Mutating a nanobody against an XRE family transcriptional regulator

The starting design is a 113-residue nanobody (VHH), modelled against a face of strands and loops on an XRE family transcriptional regulator from Hyphomicrobiales. All the structures and binding effects described here come from computer prediction, not from laboratory tests.

Target: MSETGQTDSAKTAARAADTLGLRLRQLRQDQEMSIAALAKRSGVPASTISKIENGLLKPSLVNAINLATALDANLGFLLDRTRTRHARYSVVRRNQRGRRSFPEMALVLEDLSSGFVPGLLESRIGTIGPGSHSGEEYMTHPGEELAHVLAGRLTYDIDGSVVEIGQGDSLHFGSDTPHRWYNDGDAPAEVLWVFSDGLSF

Starting design: EVQLVESGGGVVQPGGSLRLSCVASRIGYTLNLMAWYRQTPGNQRDWLATITYSGFTFYADSVKGRFTVSRDNAKNTVYLQMNSLRPEDTALYYCRDLRYDYWGQGTLVTVSS

Computed backbone of the complex, before any changes:
């Protein structure tokens, strides 16, 4: 069970946000990787990486995933997240979900499971504004991804195969396949996402 | 079947403000992912704003900065605050439950001098 004092959770989240650029630089330098080499491996522009490392830019969701994957690092470690002690079960109440906004993508993610160990599954509710997309660049990450549409519709491009899913539909794929998504509908979409291999945010 | 009920429409001068409300007719029905739309005669309904249960909001460019969607979950009510109203905002305004595709009957807003 995740034991969150409001103060402890807020302190952890604030510290993680403050240190992301430093941790990114440390991970890159530990692997003796130049910014140019990381840009090549991740598909994130070198100027963007430099700004992120210097604290001048908060990374997009796609950039954070691609950078963590290119560095063979868990996204949660990059953000300096603490794990809770193992418990038999965990309950996340509707009004106590962890939340993250990605305004550049018009995306809100709400955590449905937090800190559960062994952590084989991660699940989130995503709300995606109309006309929004994950980015022009494909994402990859280890494991599997399932997307179930609760409202609206969402279109995936999975390595060039375009698949539209609507309310009640489910899409399941190996997430090491290059993929991106977009909402070309006229209203926000609401999606239940489940990831294997702990794509932690 | 759930019926959504809008209220608060009326006649207002340009530059004025109105606040619309949306409730559900069924006792025990919880409003979830809620949106506001508007429609002028002969046109499709246009999406304006959406609010999640937890209070995150999304806006169409046409109303961003002038309209604010909000909710009071204890009262199971969603609101649309419309400021700096213009004649082109004259329309029938609907709330919609996006999860189950329920619509209200609409409330008329008229902006005229």
């Amino acid at each position: 069970m995740s034991e969150t004092g409001q103060t402890d959770s807020a302190k952890t989240a604030a510290r993680a946000a403050d240190t992301l650029g430093l941790r990114l630089r440390q991970l890159r330098q530990d692997q003796e990787m130049s910014i140019a080499a990381l840009a090549k491996r991740s598909g994130v522009p070198a100027s963007t990486i430099s700004k992120i490392e210097n604290g001048l830019l908060k990374p997009s969701l796609v950039n954070a995933i691609n950078l963590a994957t290119a560095l063979d690092a868990n996204l949660g470690f990059l953000l300096d997240r603490t794990r809770t002690r193992h418990a038999r079960y965990s309950v996340v109440r509707r009004n106590q979900r962890g939340r993250r906004s990605f305004p550049e993508m018009a995306l809100v993610l709400e955590d449905l499971s937090s800190g559960f160990v062994p952590g084989l599954l991660e699940s989130r509710i995503g709300t995606i504004g109309p006309g929004s997309h994950s980015g022009e660049e494909y994402m990859t990450h280890p494991g599997e991804e399932l997307a179930h549409v609760l409202a609206g519709r969402l279109t995936y491009d999975i390595d060039g195969s375009v698949v539209e899913i609507g309310q009640g539909d489910s899409l399941h794929f190996g997430s090491d396949t290059p993929h991106r998504w977009y909402n070309d509908g006229d209203a926000p979409a609401e999606v239940l996402w489940v990831f294997s291999d702990g794509l932690s945010f | 079947e759930v019926q959504l009920v809008e209220s608060g429409g009326g006649v207002v001068q340009p530059g004025g403000s109105l606040r619309l409300s949306c409730v559900a007719s069924r006792i025990g029905y919880t409003l979830n992912l809620m949106a506001w739309y508007r429609q002028t005669p002969g046109n499709q309904r246009d999406w304006l704003a959406t609010i999640t249960y937890s209070g995150f909001t999304f806006y169409a460019d046409s109303v961003k900065g002038r309209f604010t969607v909000s909710r009071d979950n204890a009262k199971n009510t969603v609101y649309l605050q419309m400021n700096s109203l213009r004649p082109e905002d004259t329309a029938l305004y609907y709330c919609r439950d996006l999860r189950y595709d329920y619509w209200g009957q609409g409330t008329l807003v008229t902006v005229s001098s």

Residues are numbered sequentially along each chain, without an antibody numbering scheme. The binder's CDR1 lies near target R94 and E190. Its CDR2 spreads across the target's strands, with framework residue W47 resting on the loop prolines P130 and P188 of the target. Its CDR3 reaches target L150, Q167 and E190. Both chains have an arginine numbered 99. Each candidate is a mutation of the baseline, the best design so far.

1. How would F56Y change the binder's engagement with the target? Prediction: It weakens engagement. Binder F56, in CDR2, packs against target R99 and V108. Tyrosine keeps the ring and adds a hydroxyl, yet the candidate has no reliable pose from which to read new contacts. The extra polar group may be hard to accommodate there.

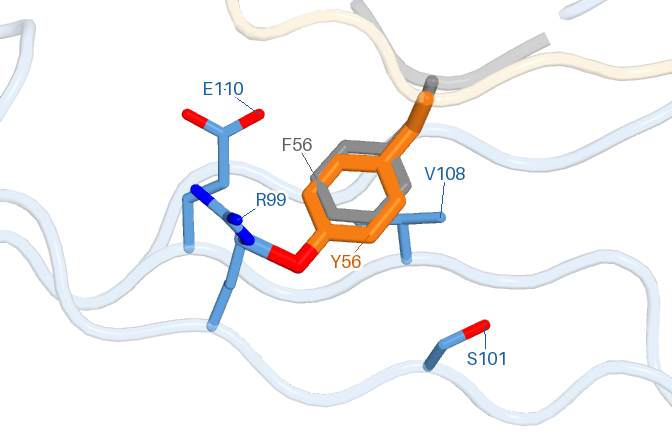
F56Y near target R99, S101, V108 and E110, with the old side chain in gray, the new one in orange and target residues in blue. Only one of the repeated predictions is pictured each time, with dashes for its possible hydrogen bonds; the text counts only contacts that most of the models share.

2. If R99S were made, would you call the result a stronger or weaker binder? Prediction: Weaker. Binder R99, in CDR3, forms a salt bridge with target E190, packs against L150 and makes a backbone hydrogen bond with Q167, though it also lies near the like-charged target R94. The serine candidate cannot be placed with confidence. Losing arginine's reach and salt bridge probably costs more than relieving the repulsion gains.

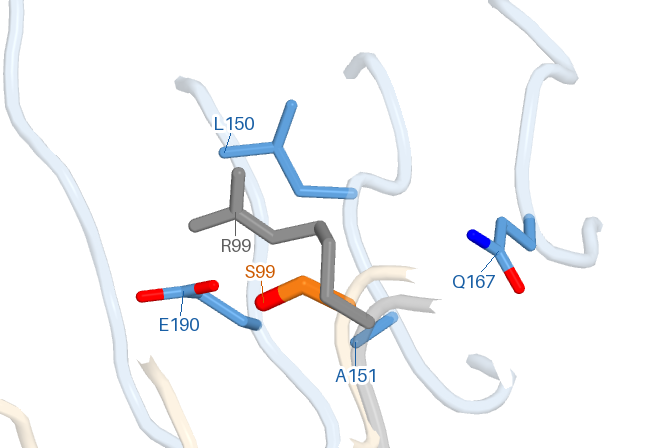
R99S with target L150, A151, Q167 and E190.

3. Is L98H an upgrade over the baseline for binding? Prediction: No, it's a downgrade. Binder L98, in CDR3, only grazes target A151, Q167 and P188, and with histidine the pose becomes uncertain. A rigid, polar ring may be a poor match for the nonpolar alanine and proline.

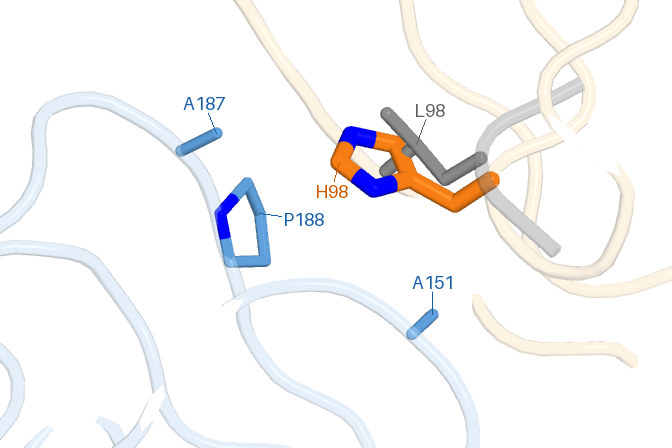
L98H with target A151, A187 and P188.

4. True or false: L33K strengthens binding to the target. Prediction: False; binding gets weaker. Binder L33, in CDR1, packs against target E190. Lysine could in principle pair with that glutamate, but no dependable pose emerges. Leucine's nonpolar packing seems to be worth more here than an opposite charge.

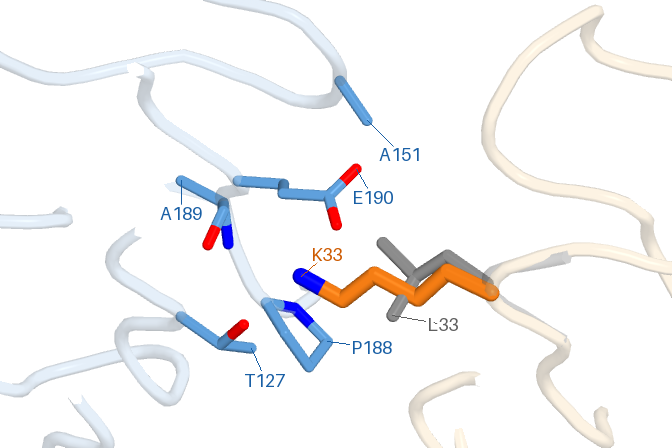
L33K, laid onto the earlier design's pose, with target T127, A151, P188, A189 and E190.

5. Is the F56S variant worse at binding the target than the baseline? Prediction: Yes, it is worse. The binder's phenylalanine covers target R99 and V108, whereas the serine candidate has no settled position. A small polar side chain presumably cannot replace the ring's broad contact surface.

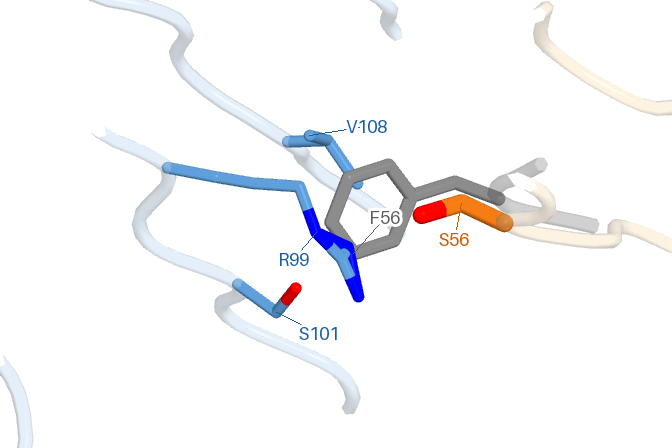
F56S with target R99, S101 and V108.

6. Does F58W help or hurt? Prediction: It hurts. Binder F58, in CDR2, fits against target A106, T127, G129 and P188, where strands meet loops. Tryptophan leaves the binding arrangement in doubt. Its larger ring system may not fit the space that phenylalanine occupies.

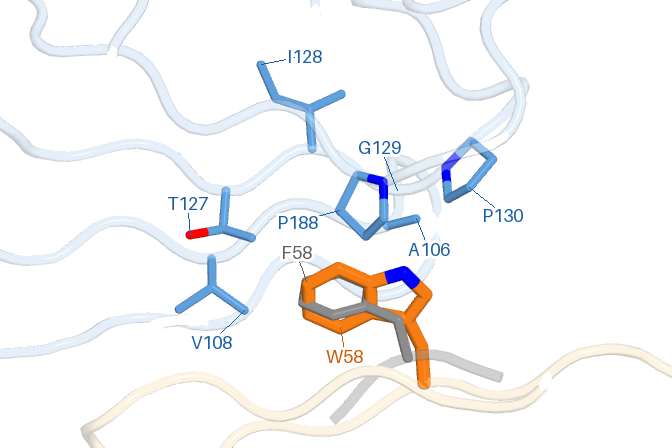
F58W with target A106, V108, T127, I128, G129, P130 and P188.

7. How would R99F change the binder's engagement with the target? Prediction: It weakens engagement. Phenylalanine could offer nonpolar surface to target L150, as the binder's arginine does, but it cannot form the salt bridge with target E190. No convincing pose results, which suggests that bulk does not make up for the charge.

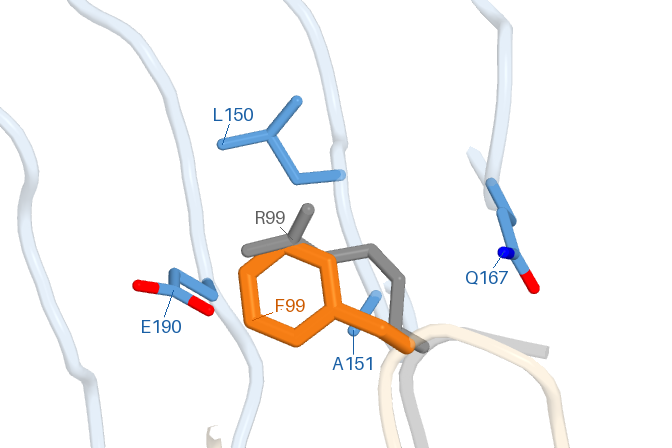
R99F with target L150, A151, Q167 and E190.

8. If R99N were made, would you call the result a stronger or weaker binder? Prediction: Weaker. Asparagine can donate hydrogen bonds, but it is neutral and much shorter than the arginine that spans target L150 and E190. Its contacts are unknown because the placement is unreliable. Polarity alone appears insufficient.

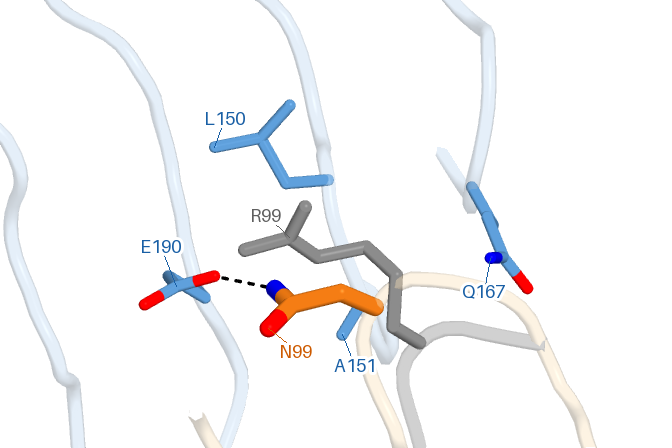
R99N with target L150, A151, Q167 and E190.

9. Is F56R an upgrade over the baseline for binding? Prediction: No, it's a downgrade. The mutation replaces the ring lying on target R99 and V108 with a flexible, positive side chain, and the candidate finds no clear pose. Lost packing and repulsion from target R99 are both plausible causes.

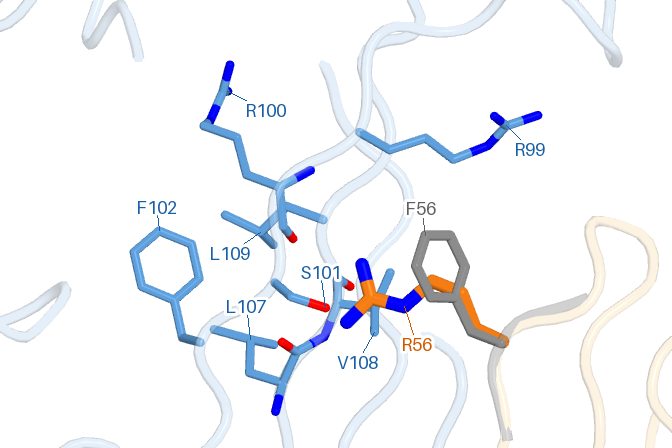
F56R, laid onto the earlier design's pose, with target R99, R100, S101, F102, L107, V108 and L109.

10. True or false: N32D strengthens binding to the target. Prediction: True, binding improves. Binder N32, in CDR1, hydrogen bonds to target R94, while the new aspartate makes only faint contact with it, so direct contacts do not explain the gain. A negative charge near the arginine may help even without a close pairing. N32D is carried forward into the baseline.

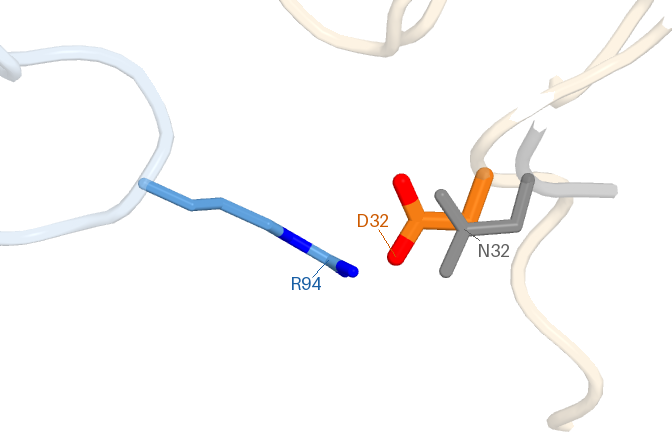
N32D with target R94.

11. Is the F56L variant worse at binding the target than the baseline? Prediction: Yes, it is worse. In this baseline, binder F56 packs against target S101 as well as R99 and V108. Leucine keeps the nonpolar character, but the candidate's position on the target is uncertain. The flat shape of the ring probably matters too.

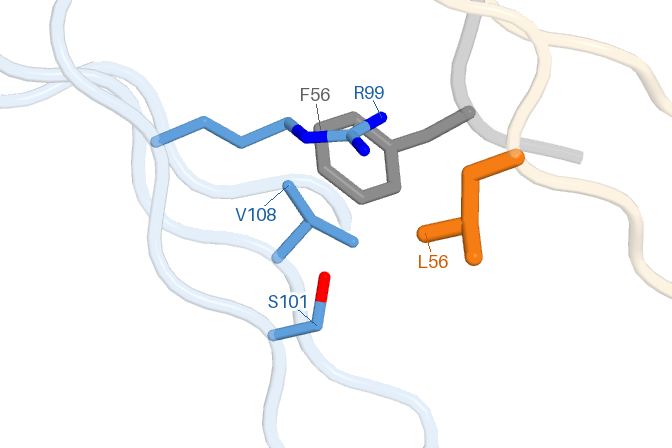
F56L with target R99, S101 and V108.

12. Does L33N help or hurt? Prediction: It hurts, by a large margin. Binder L33 still rests against target E190 in the baseline, and swapping it for a polar residue of similar size yields no trustworthy pose. Together with the lysine result, this suggests the position needs nonpolar packing despite its acidic neighbor.

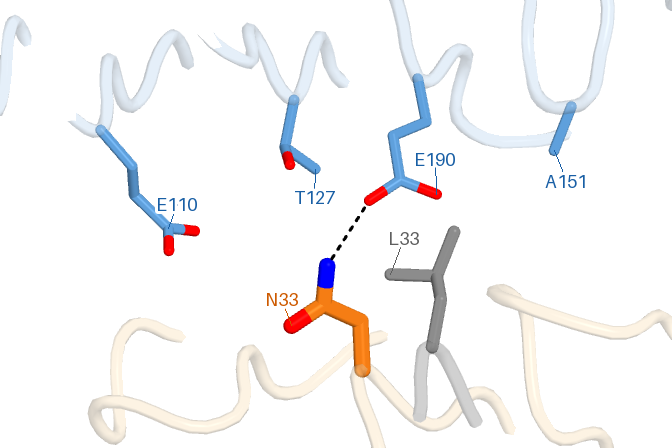
L33N with target E110, T127, A151 and E190.

13. How would T30I change the binder's engagement with the target? Prediction: It leaves engagement about unchanged. Binder T30, in CDR1, just brushes target R94, and isoleucine packs against it more fully. The added contact brings no clear benefit, perhaps because a long, flexible arginine on a loop is a poor anchor for nonpolar packing. The baseline keeps T30.

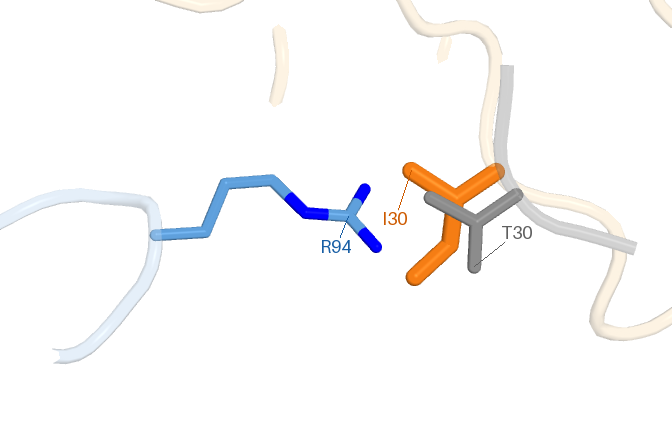
T30I with target R94.

14. If F56V were made, would you call the result a stronger or weaker binder? Prediction: Weaker. Valine still packs against target R99 and V108 but loses phenylalanine's contact with S101. Elsewhere, binder S54 gains a backbone hydrogen bond with target R99, and binder R99 loses its packing on target L150. As with the other replacements here, the likely reading is that the site prefers a broad, wholly nonpolar ring.

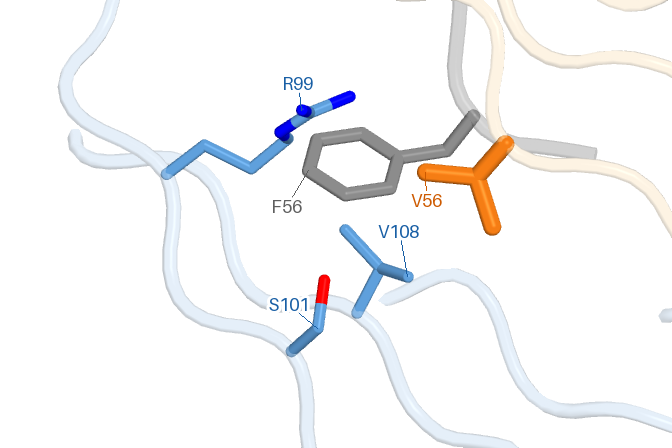
F56V with target R99, S101 and V108.

15. Is L98M an upgrade over the baseline for binding? Prediction: Yes, it's a large upgrade. In the baseline, binder L98 makes only glancing contact with target A151 and Q167, whereas methionine packs against target P188. Its unbranched, flexible, nonpolar chain probably settles onto the proline in a way that neither leucine nor histidine can. L98M joins N32D in the baseline.

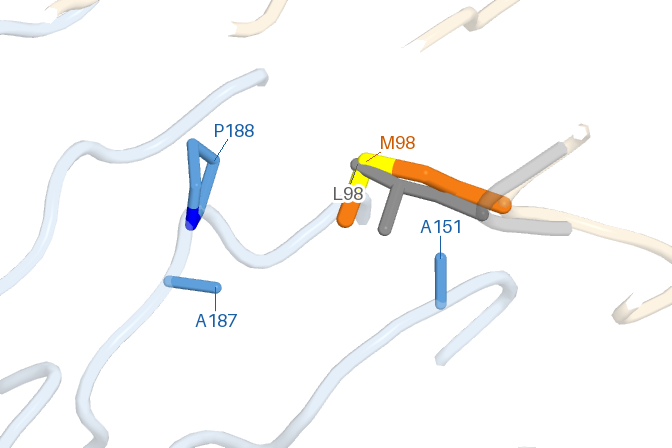
L98M with target A151, A187 and P188.

16. True or false: R99W strengthens binding to the target. Prediction: False; binding gets much weaker. Tryptophan keeps the packing on target L150 and the backbone hydrogen bond with Q167. It also packs against target E190 and hydrogen bonds to it, but the salt bridge is gone, and binder D32 now lies close to the like-charged E190. Every replacement tried for this arginine removes its positive charge, which is the likeliest shared reason for their predicted losses.

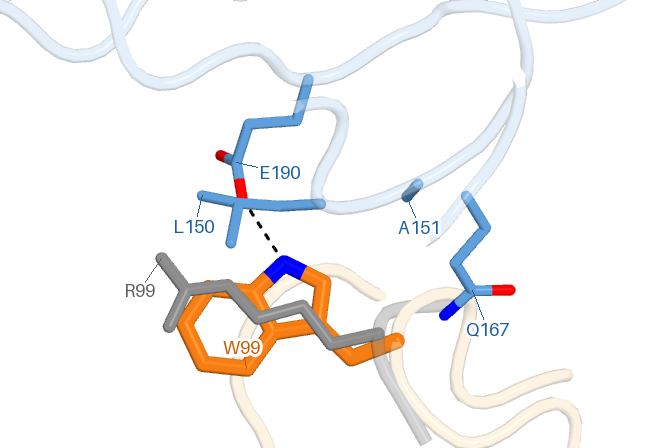
R99W with target L150, A151, Q167 and E190.

The best design overall is N32D/L98M, which is predicted to bind far better than the starting design and has a confidently modelled interface.

Final design: EVQLVESGGGVVQPGGSLRLSCVASRIGYTLDLMAWYRQTPGNQRDWLATITYSGFTFYADSVKGRFTVSRDNAKNTVYLQMNSLRPEDTALYYCRDMRYDYWGQGTLVTVSS

In this complex, binder D32 forms a salt bridge with target R94, and binder T30 packs against the same arginine. Binder M98 joins W47, T50 and F58 around target P188.

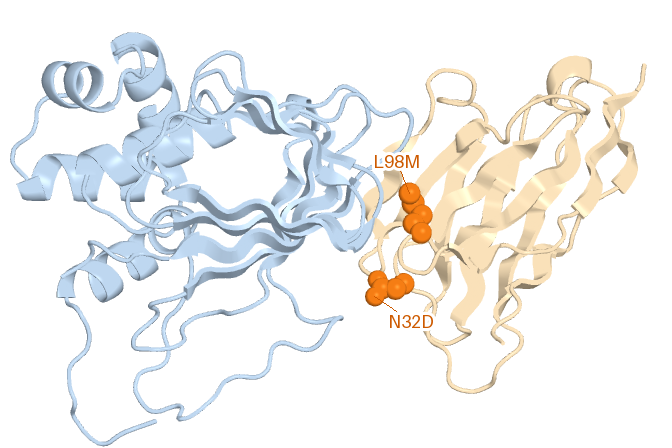
The final complex, with the target in pale blue, the binder in pale orange and the side chains that differ from the start as orange spheres.

So what does this target want from a binder? The predictions favor matched charges at two places: an aspartate at binder position 32 facing target R94, and an arginine at binder position 99 facing target E190. They also favor nonpolar side chains of particular shapes. These are leucine at 33 against target E190, phenylalanine at 56 across target R99, S101 and V108, phenylalanine at 58 against target A106, T127, G129 and P188, and methionine at 98 on target P188. Binder W47, T50, T52, Y53 and S54 also line the interface, but no candidate tests them.

The predictions argue against neutral residues at binder position 99, lysine or asparagine at 33, tryptophan at 58 and histidine at 98. At 56 they disfavor every alternative tried, even tyrosine. Position 30 accepts threonine or isoleucine about equally, so extra contact alone is no assurance of better predicted binding.